# Refining a minibinder against mycothiol acetyltransferase

The target is a mycothiol acetyltransferase from Marinomonas spartinae, or possibly one domain of it. The site is a largely helical surface spanning target residues 17–32 and 48–54, where hydrophobic I21 and I50 lie among polar and charged groups.

Target sequence: MVVEHDEKTLLIRLARLNEAISLADCAHLSYKKYVEQLGQRPAPMLEDYIQIIQQHQVWVAEYHHRVVGFAVLKQTEEGYLLDNLAIHPDYQGLGVGGALLRHAEEQARQLGYSSIYLYTHERMLENQALYSRKGYREYERRQEAGYSRVFMRKTL

The starting binder has 93 residues and meets this site with its first two helices.

Starting sequence: RKSKEDLDDEKMAAYLLLQLLAKNADKLTDEQVAEFAEEFAEGYSGKSQKKLYKAFFAKLVKELKAGKDKKEVVKKAKGDLDKIFAELYEELQ

Backbone model:
Amino acid sequence: MVVEHDEKTLLIRLARLNEAISLADCAHLSYKKYVEQLGQRPAPMLEDYIQIIQQHQVWVAEYHHRVVGFAVLKQTEEGYLLDNLAIHPDYQGLGVGGALLRHAEEQARQLGYSSIYLYTHERMLENQALYSRKGYREYERRQEAGYSRVFMRKTL
Amino acid sequence: RKSKEDLDDEKMAAYLLLQLLAKNADKLTDEQVAEFAEEFAEGYSGKSQKKLYKAFFAKLVKELKAGKDKKEVVKKAKGDLDKIFAELYEELQ
């Protein structure tokens, strides 16, 4: 299930188990800027990426043979969840986030889902605005596991 | 030539890998542990240190599988990493 986008050299593919360190490092680097803002570490910085790769669909963006971003997709009782979308900060501007997001939406369609959902912290207003521009709409707010979450969903 | 910043990044990644392997030791084969160490070495430290990291992480997982106290094994392994990086920092010019 390899999808190659016309980013010339950007390749989207399933993660390999031995890449868990690359995912953990990418999440650490991409989310650390939020630690001060939130007063706690965002959940993606605390995840067990070996277990995540073993249990869920994890798609990486590969650029010049490096993992430069990833998306974690989960089938849940509430639907198809984009659980995490992280881009290595040194590789901004290559369309990685958009490619991973479009890929996630296509995976949801291929599995027969009529929508895809995600959540982001209520204080991450730029993320909320970004997803709104991508067609996601807020439908719920929850207090979960010590996080204040805004849930958003896009009809496919 | 590595910089101090390169070694800082390598050290952080080594600690992240240590935590990942410690959490999953019981579920990993020797071959998988070697593959994790190899991926880390190629991505963060360079091919010349593959043997060092393969041996280090194999020892970590072997001790955890032998039923030793997980917290004590991890604490000792972190200390051993500190020593490895202290030597690497000394080699910078």

All structures and binding outcomes here are predictions from modeled interfaces, not measurements. Each mutant is built on the running best, initially the starting design, and compared with it.

## 1. L20→M, F36→R and E39→M

In the binder's first helix, L20 rests on target A20, D48 and I50. In the second, F36 covers target L17, N18 and I50, while E39 touches target N18 near the like-charged E19.

With these mutations, the complex is predicted to be far less stable. No reliable binding arrangement emerges, and the three effects cannot be separated.

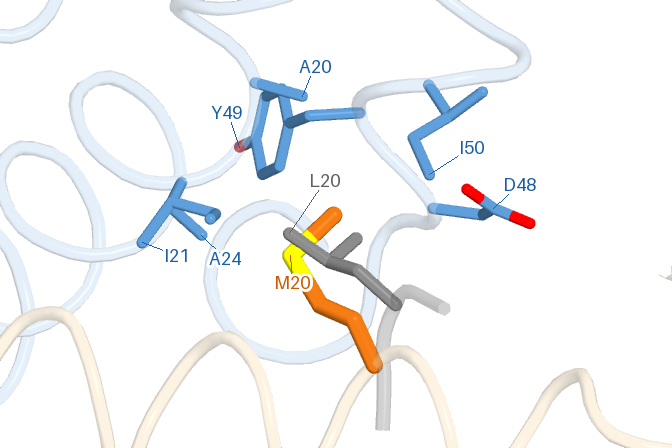
L20→M near target A20, D48 and I50, with the old side chain gray, the new one orange and target residues blue. Dashes in these pictures mark polar contacts in a single prediction; the text goes by what most predictions agree on, which may be fewer bonds.

## 2. L16→A, N24→K and Y44→F

Binder L16 and Y44 both lie against target D25, and Y44 hydrogen-bonds to it. Binder N24 hydrogen-bonds to target D48 and touches I50.

Under these mutations, predicted affinity drops sharply, and the binder's placement becomes uncertain. Smaller contact area or lost hydrogen bonds could contribute, but no single mutation can be blamed.

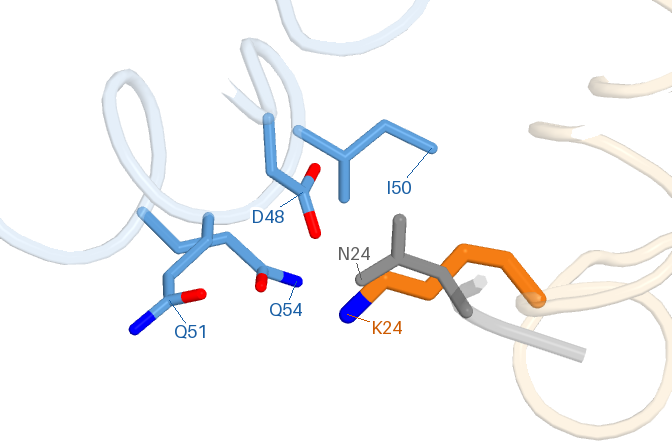
N24→K near target D48, I50, Q51 and Q54.

## 3. L16→F

This mutant puts an aromatic ring in place of the leucine touching target D25.

Carrying it, the binder is greatly impaired in predicted binding and has no dependable docking position. The rigid ring may fit poorly against the target helix.

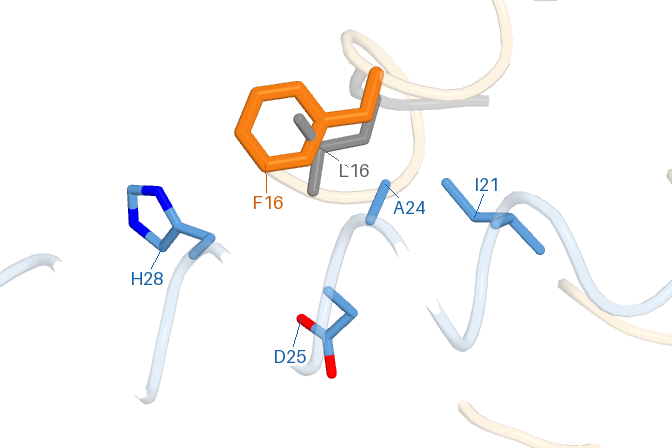
L16→F near target I21, A24, D25 and H28.

## 4. L16→N

The same leucine, beside target D25, becomes a small polar amide.

The L16→N variant is expected to bind much less strongly, and its pose is unresolved. Together with phenylalanine, this suggests that both leucine's shape and its nonpolar character matter.

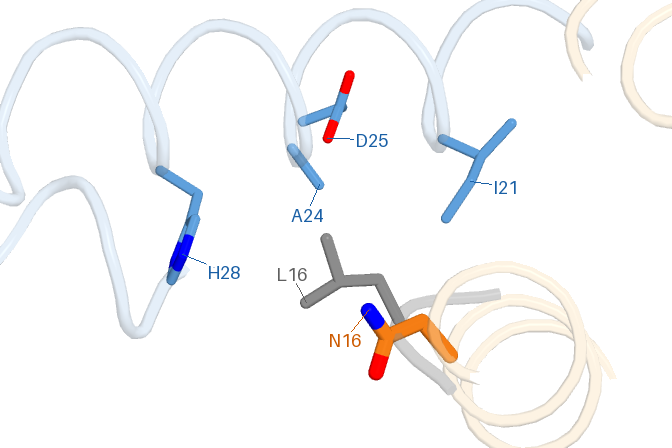
L16→N near target I21, A24, D25 and H28.

## 5. L20→K

Binder L20, which contacts target A20, D48 and I50, gains a positive charge.

With lysine here, the modeled complex is much less stable and has no trustworthy geometry. Pairing with target D48 is conceivable, but a charge probably suits the nonpolar A20 and I50 poorly.

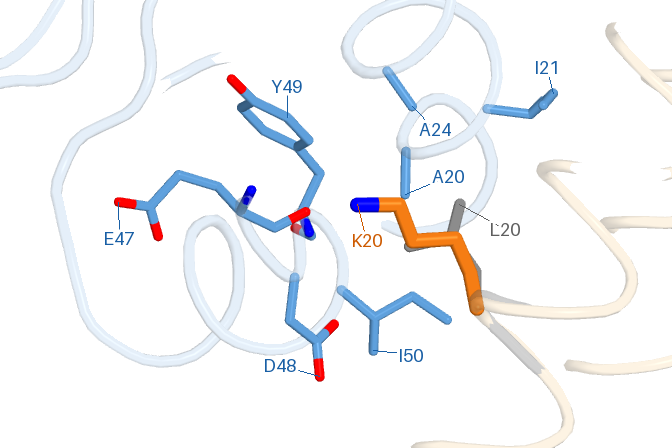
L20→K laid onto the earlier design's pose, near target A20, D48 and I50.

## 6. E5→A

Binder E5 sits early in the first helix and makes no lasting target contact.

Under E5→A, predicted affinity hardly moves. Alanine also stays clear of the target, which likely explains the indifference. The mutation is not kept.

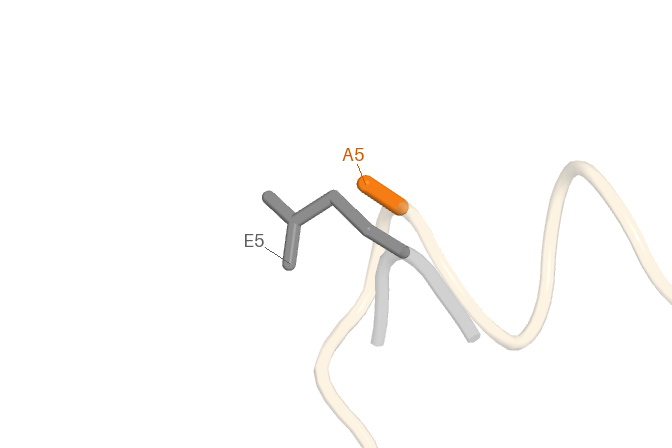
E5→A, with no target residue close enough to draw.

## 7. L20→W

The binder leucine against target A20, D48 and I50 becomes the largest aromatic residue.

Carrying L20→W, the binder is severely impaired in modeled binding and cannot be placed with confidence. Hydrophobicity alone seems insufficient, perhaps because the indole is too bulky.

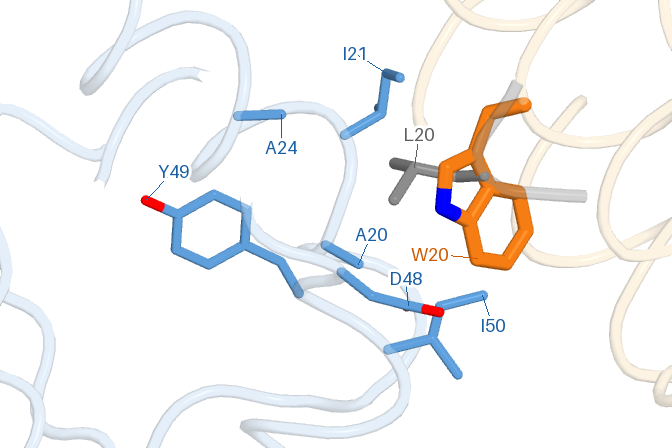
L20→W near target A20, I21, D48 and I50.

## 8. Y44→K

Binder Y44, in the second helix, leans on target D25 and hydrogen-bonds to it.

The Y44→K variant is predicted to bind more strongly and becomes the running best. K44 has no persistent target contact, so a salt bridge to D25 does not explain the gain. Instead, binder L16 shifts from target D25 to H28, while binder E39 gains contact with target I21 and a hydrogen bond to S22. Removing the ring may let the helices settle differently.

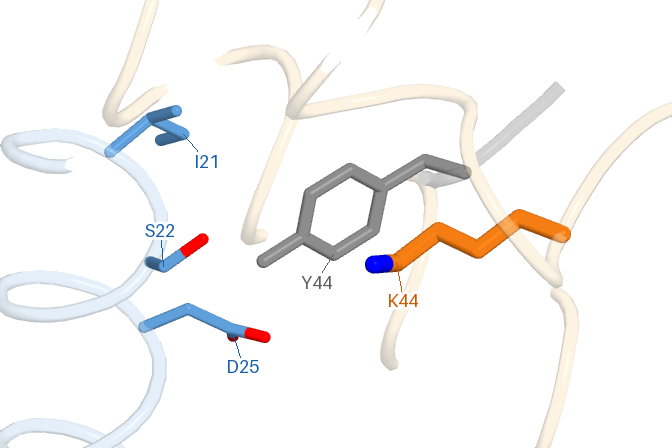
Y44→K near target I21, S22 and D25.

## 9. E39→R

Binder E39 now touches target N18, E19 and I21 and hydrogen-bonds to S22. This mutation reverses its charge beside the acidic E19.

With arginine, the complex is predicted to be less stable. R39 forms a salt bridge with target E19 and still touches I21, but it loses the S22 hydrogen bond and approaches the positive target R16. Binder F40 also loses contact with I21. These costs apparently outweigh the new charge pair.

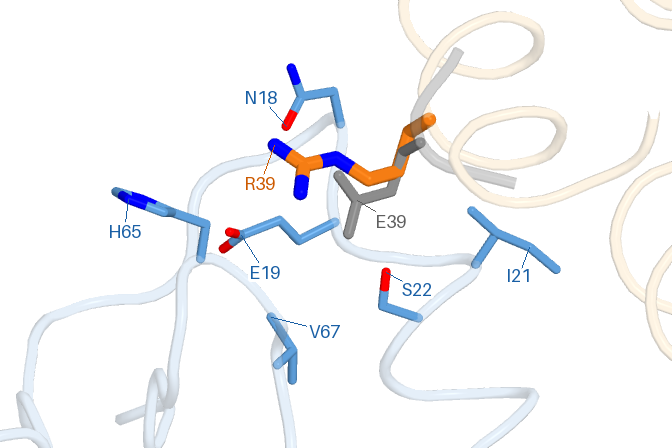
E39→R near target N18, E19, I21 and S22.

## 10. L17→F, Q32→Y and E39→S

Binder L17 sits on target I21, binder Q32 grazes target L17, and binder E39 lies across target N18, E19 and I21, bonding to S22.

Under these mutations, computed affinity falls steeply, with no clear pose. Two added rings might crowd the interface, or serine might fall short of S22, but this mutant cannot tell which.

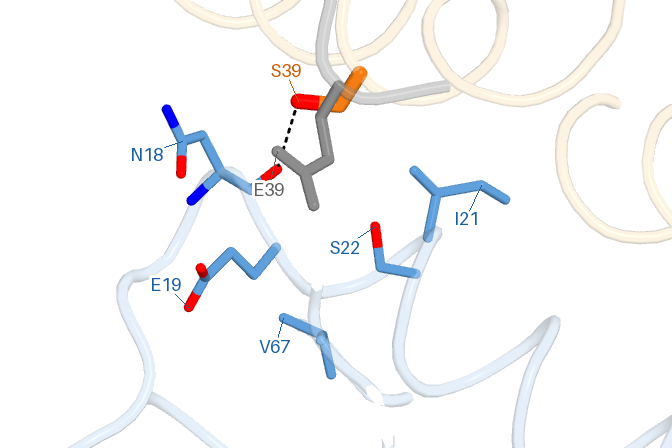
E39→S near target N18, E19, I21 and S22.

## 11. L16→E

In the running best, binder L16 nestles against target A24 and H28.

Carrying glutamate, the binder is heavily impaired in predicted binding, and its position is undefined. A carboxylate probably suits this packing role poorly, especially near the acidic target D25.

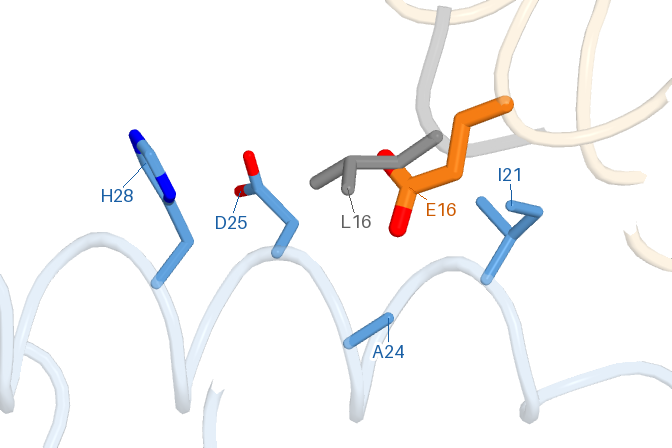
L16→E near target A24, D25 and H28.

## 12. E39→L

Leucine removes the charge from binder E39, which contacts target N18, E19 and I21 and hydrogen-bonds to S22.

The E39→L variant is expected to bind far less strongly. L39 still touches N18 and E19 but loses I21 and the S22 bond, and a new salt bridge between binder D9 and target K32 does not compensate. As with arginine, the hydrogen bond seems worth more than relief from repulsion.

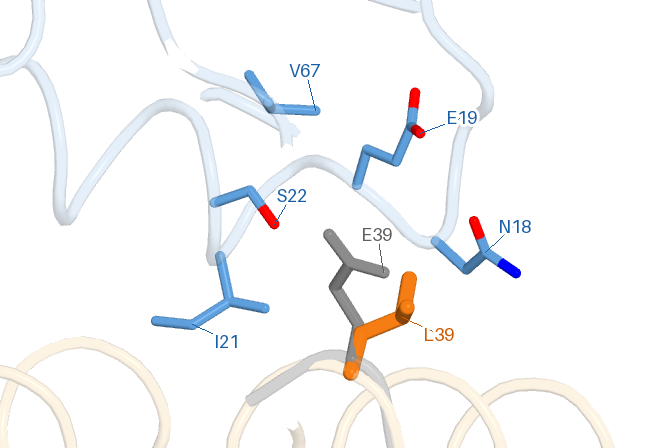
E39→L near target N18, E19, I21 and S22.

## 13. F36→L

Binder F36 spreads over target L17, N18, A20 and I50.

With leucine in its place, the modeled complex is more stable, and this mutant becomes the running best. L36 touches only N18, while binder L28, in the connecting loop, gains contact with target I50. A smaller nonpolar side chain may allow a closer overall fit despite touching less itself.

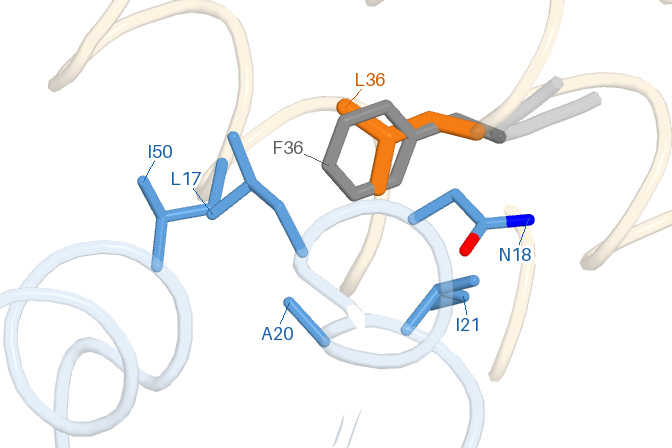
F36→L near target L17, N18, A20 and I50.

## 14. L20→I

Binder L20, now against target A20, I21, D48 and I50, is exchanged for its isomer.

Under L20→I, predicted affinity moves downward. Isoleucine keeps I21 and I50 but loses A20 and D48, and binder L28 slips off target I50. Branching nearer the backbone probably fills this space less well.

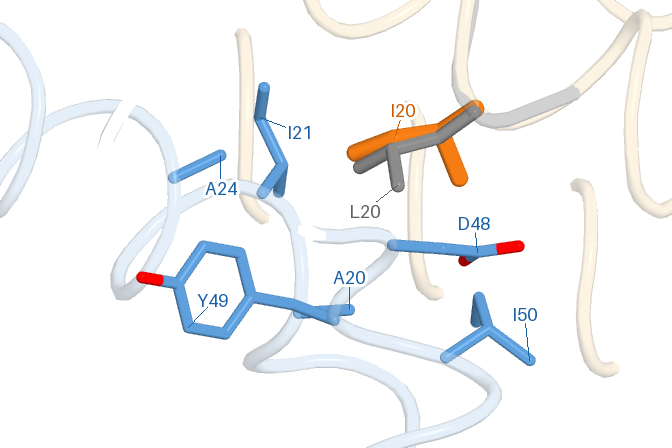
L20→I near target A20, I21, D48 and I50.

## 15. F40→Y, G43→N and K44→I

All three positions lie in the binder's second helix. F40 touches target I21, while G43 and K44 make no sustained target contact.

Carrying these mutations, the binder is improved in predicted binding, and all three enter the running best. Y40 stays on target I21, N43 makes a hydrogen bond with target R66 involving the backbone, and I44 covers target I21 and D25. Binder D9 and A13 also gain contacts with target L29 and D25, respectively. The broader interface plausibly helps, though no mutation can be credited alone.

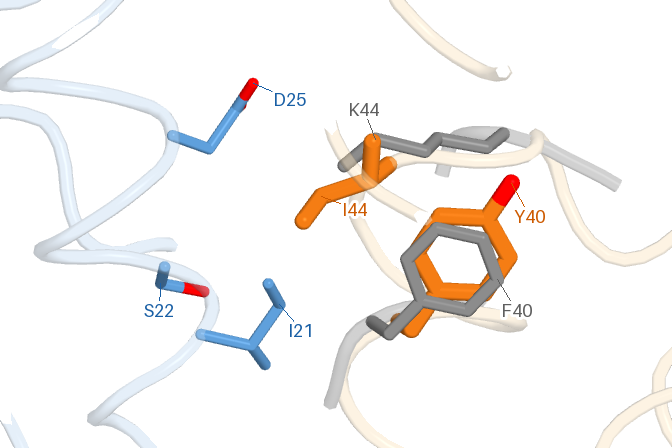
K44→I and F40→Y near target I21, S22 and D25, with the old binder laid onto the new pose.

## 16. M12→Q, L28→W and N43→W

Binder M12 rests on target H28, binder L28 only brushes target L17 and I50, and binder N43 has the backbone hydrogen bond with target R66.

This variant is predicted to bind much less strongly, and no convincing pose is found. Bulky tryptophans or a more polar residue 12 could be responsible.

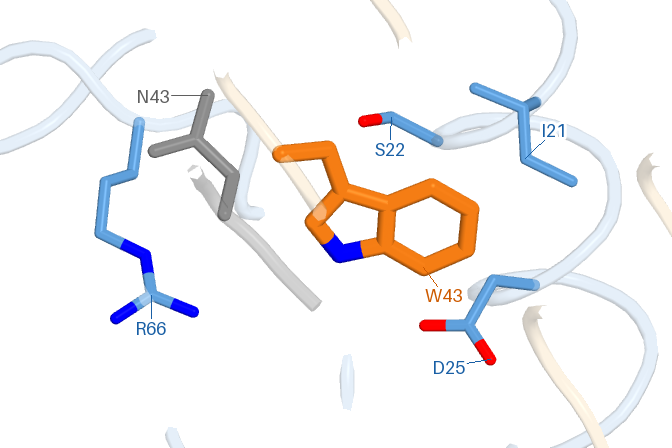
N43→W laid onto the earlier design's pose, near target S22, D25 and R66.

## 17. L36→K

Binder L36 lies against target N18.

With lysine here, the predicted complex is far less stable, and its arrangement is uncertain. A charge may be unwelcome beside the nonpolar target L17, A20 and I50, which phenylalanine once covered.

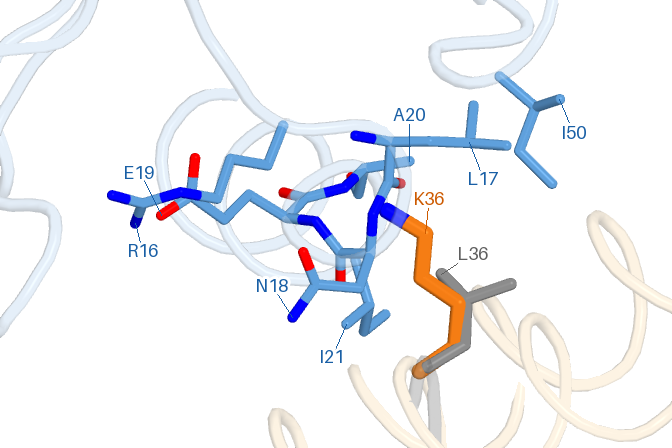
L36→K laid onto the earlier design's pose, near target L17, N18, A20 and I50.

## 18. L20→I, K23→M and E39→G

Binder L20 contacts target A20, I21, D48 and I50, and binder K23 skims D48. Binder E39 touches target N18, E19, I21 and S22, hydrogen-bonding to the last.

Under these mutations, modeled affinity plunges, leaving no credible pose. L20→I was unfavorable alone, and glycine removes the bonding side chain and may loosen the helix, but each mutation's share is unknown.

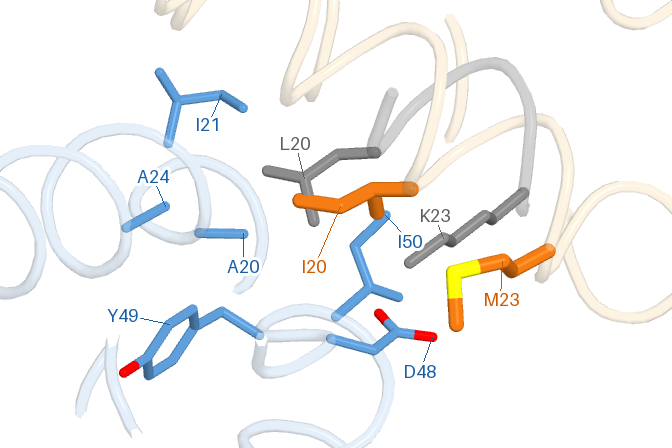
L20→I and K23→M near target A20, I21, D48 and I50.

## The final design

Mutant 15 is the overall best, differing from the start by F36→L, F40→Y, G43→N and Y44→I. It is predicted to bind far better than the starting design, with a confidently modeled interface.

Final sequence: RKSKEDLDDEKMAAYLLLQLLAKNADKLTDEQVAELAEEYAENISGKSQKKLYKAFFAKLVKELKAGKDKKEVVKKAKGDLDKIFAELYEELQ

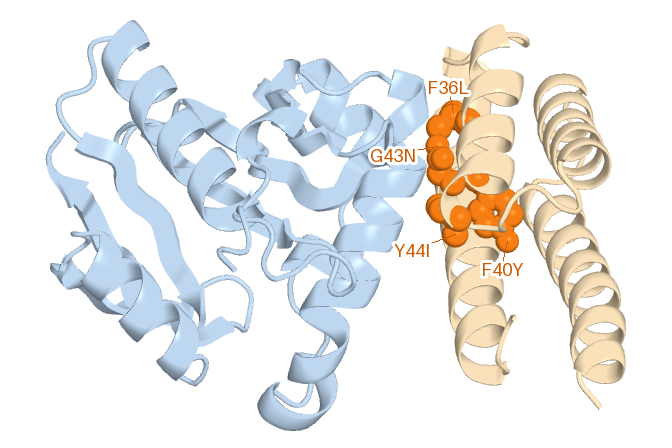
The final complex, with the target pale blue, the binder pale orange and side chains that differ from the start as orange spheres.

## What this target wants from a binder

The predictions favor a nonpolar core around target I21, supplied by binder L17, L20, Y40 and I44. They prefer leucine at binder position 20, against target A20 and I50, and at 16, against target A24 and H28. Aromatic and charged replacements fare badly at both, and even isoleucine falls short at 20. At binder position 36, leucine is favored over phenylalanine and lysine.

Around this core, the predictions favor keeping binder E39 and its hydrogen bond to target S22, despite the nearby E19. The best model also pairs binder N24, D9 and N43 with target D48, K32 and R66, respectively, and rests binder M12 on target H28, though none of these positions is tested alone. At binder position 44, the tyrosine bond to target D25 appears dispensable.

Overall, the predictions favor modest, well-fitting side chains, and argue against adding bulk or charge to the core or trading away the S22 bond for a salt bridge.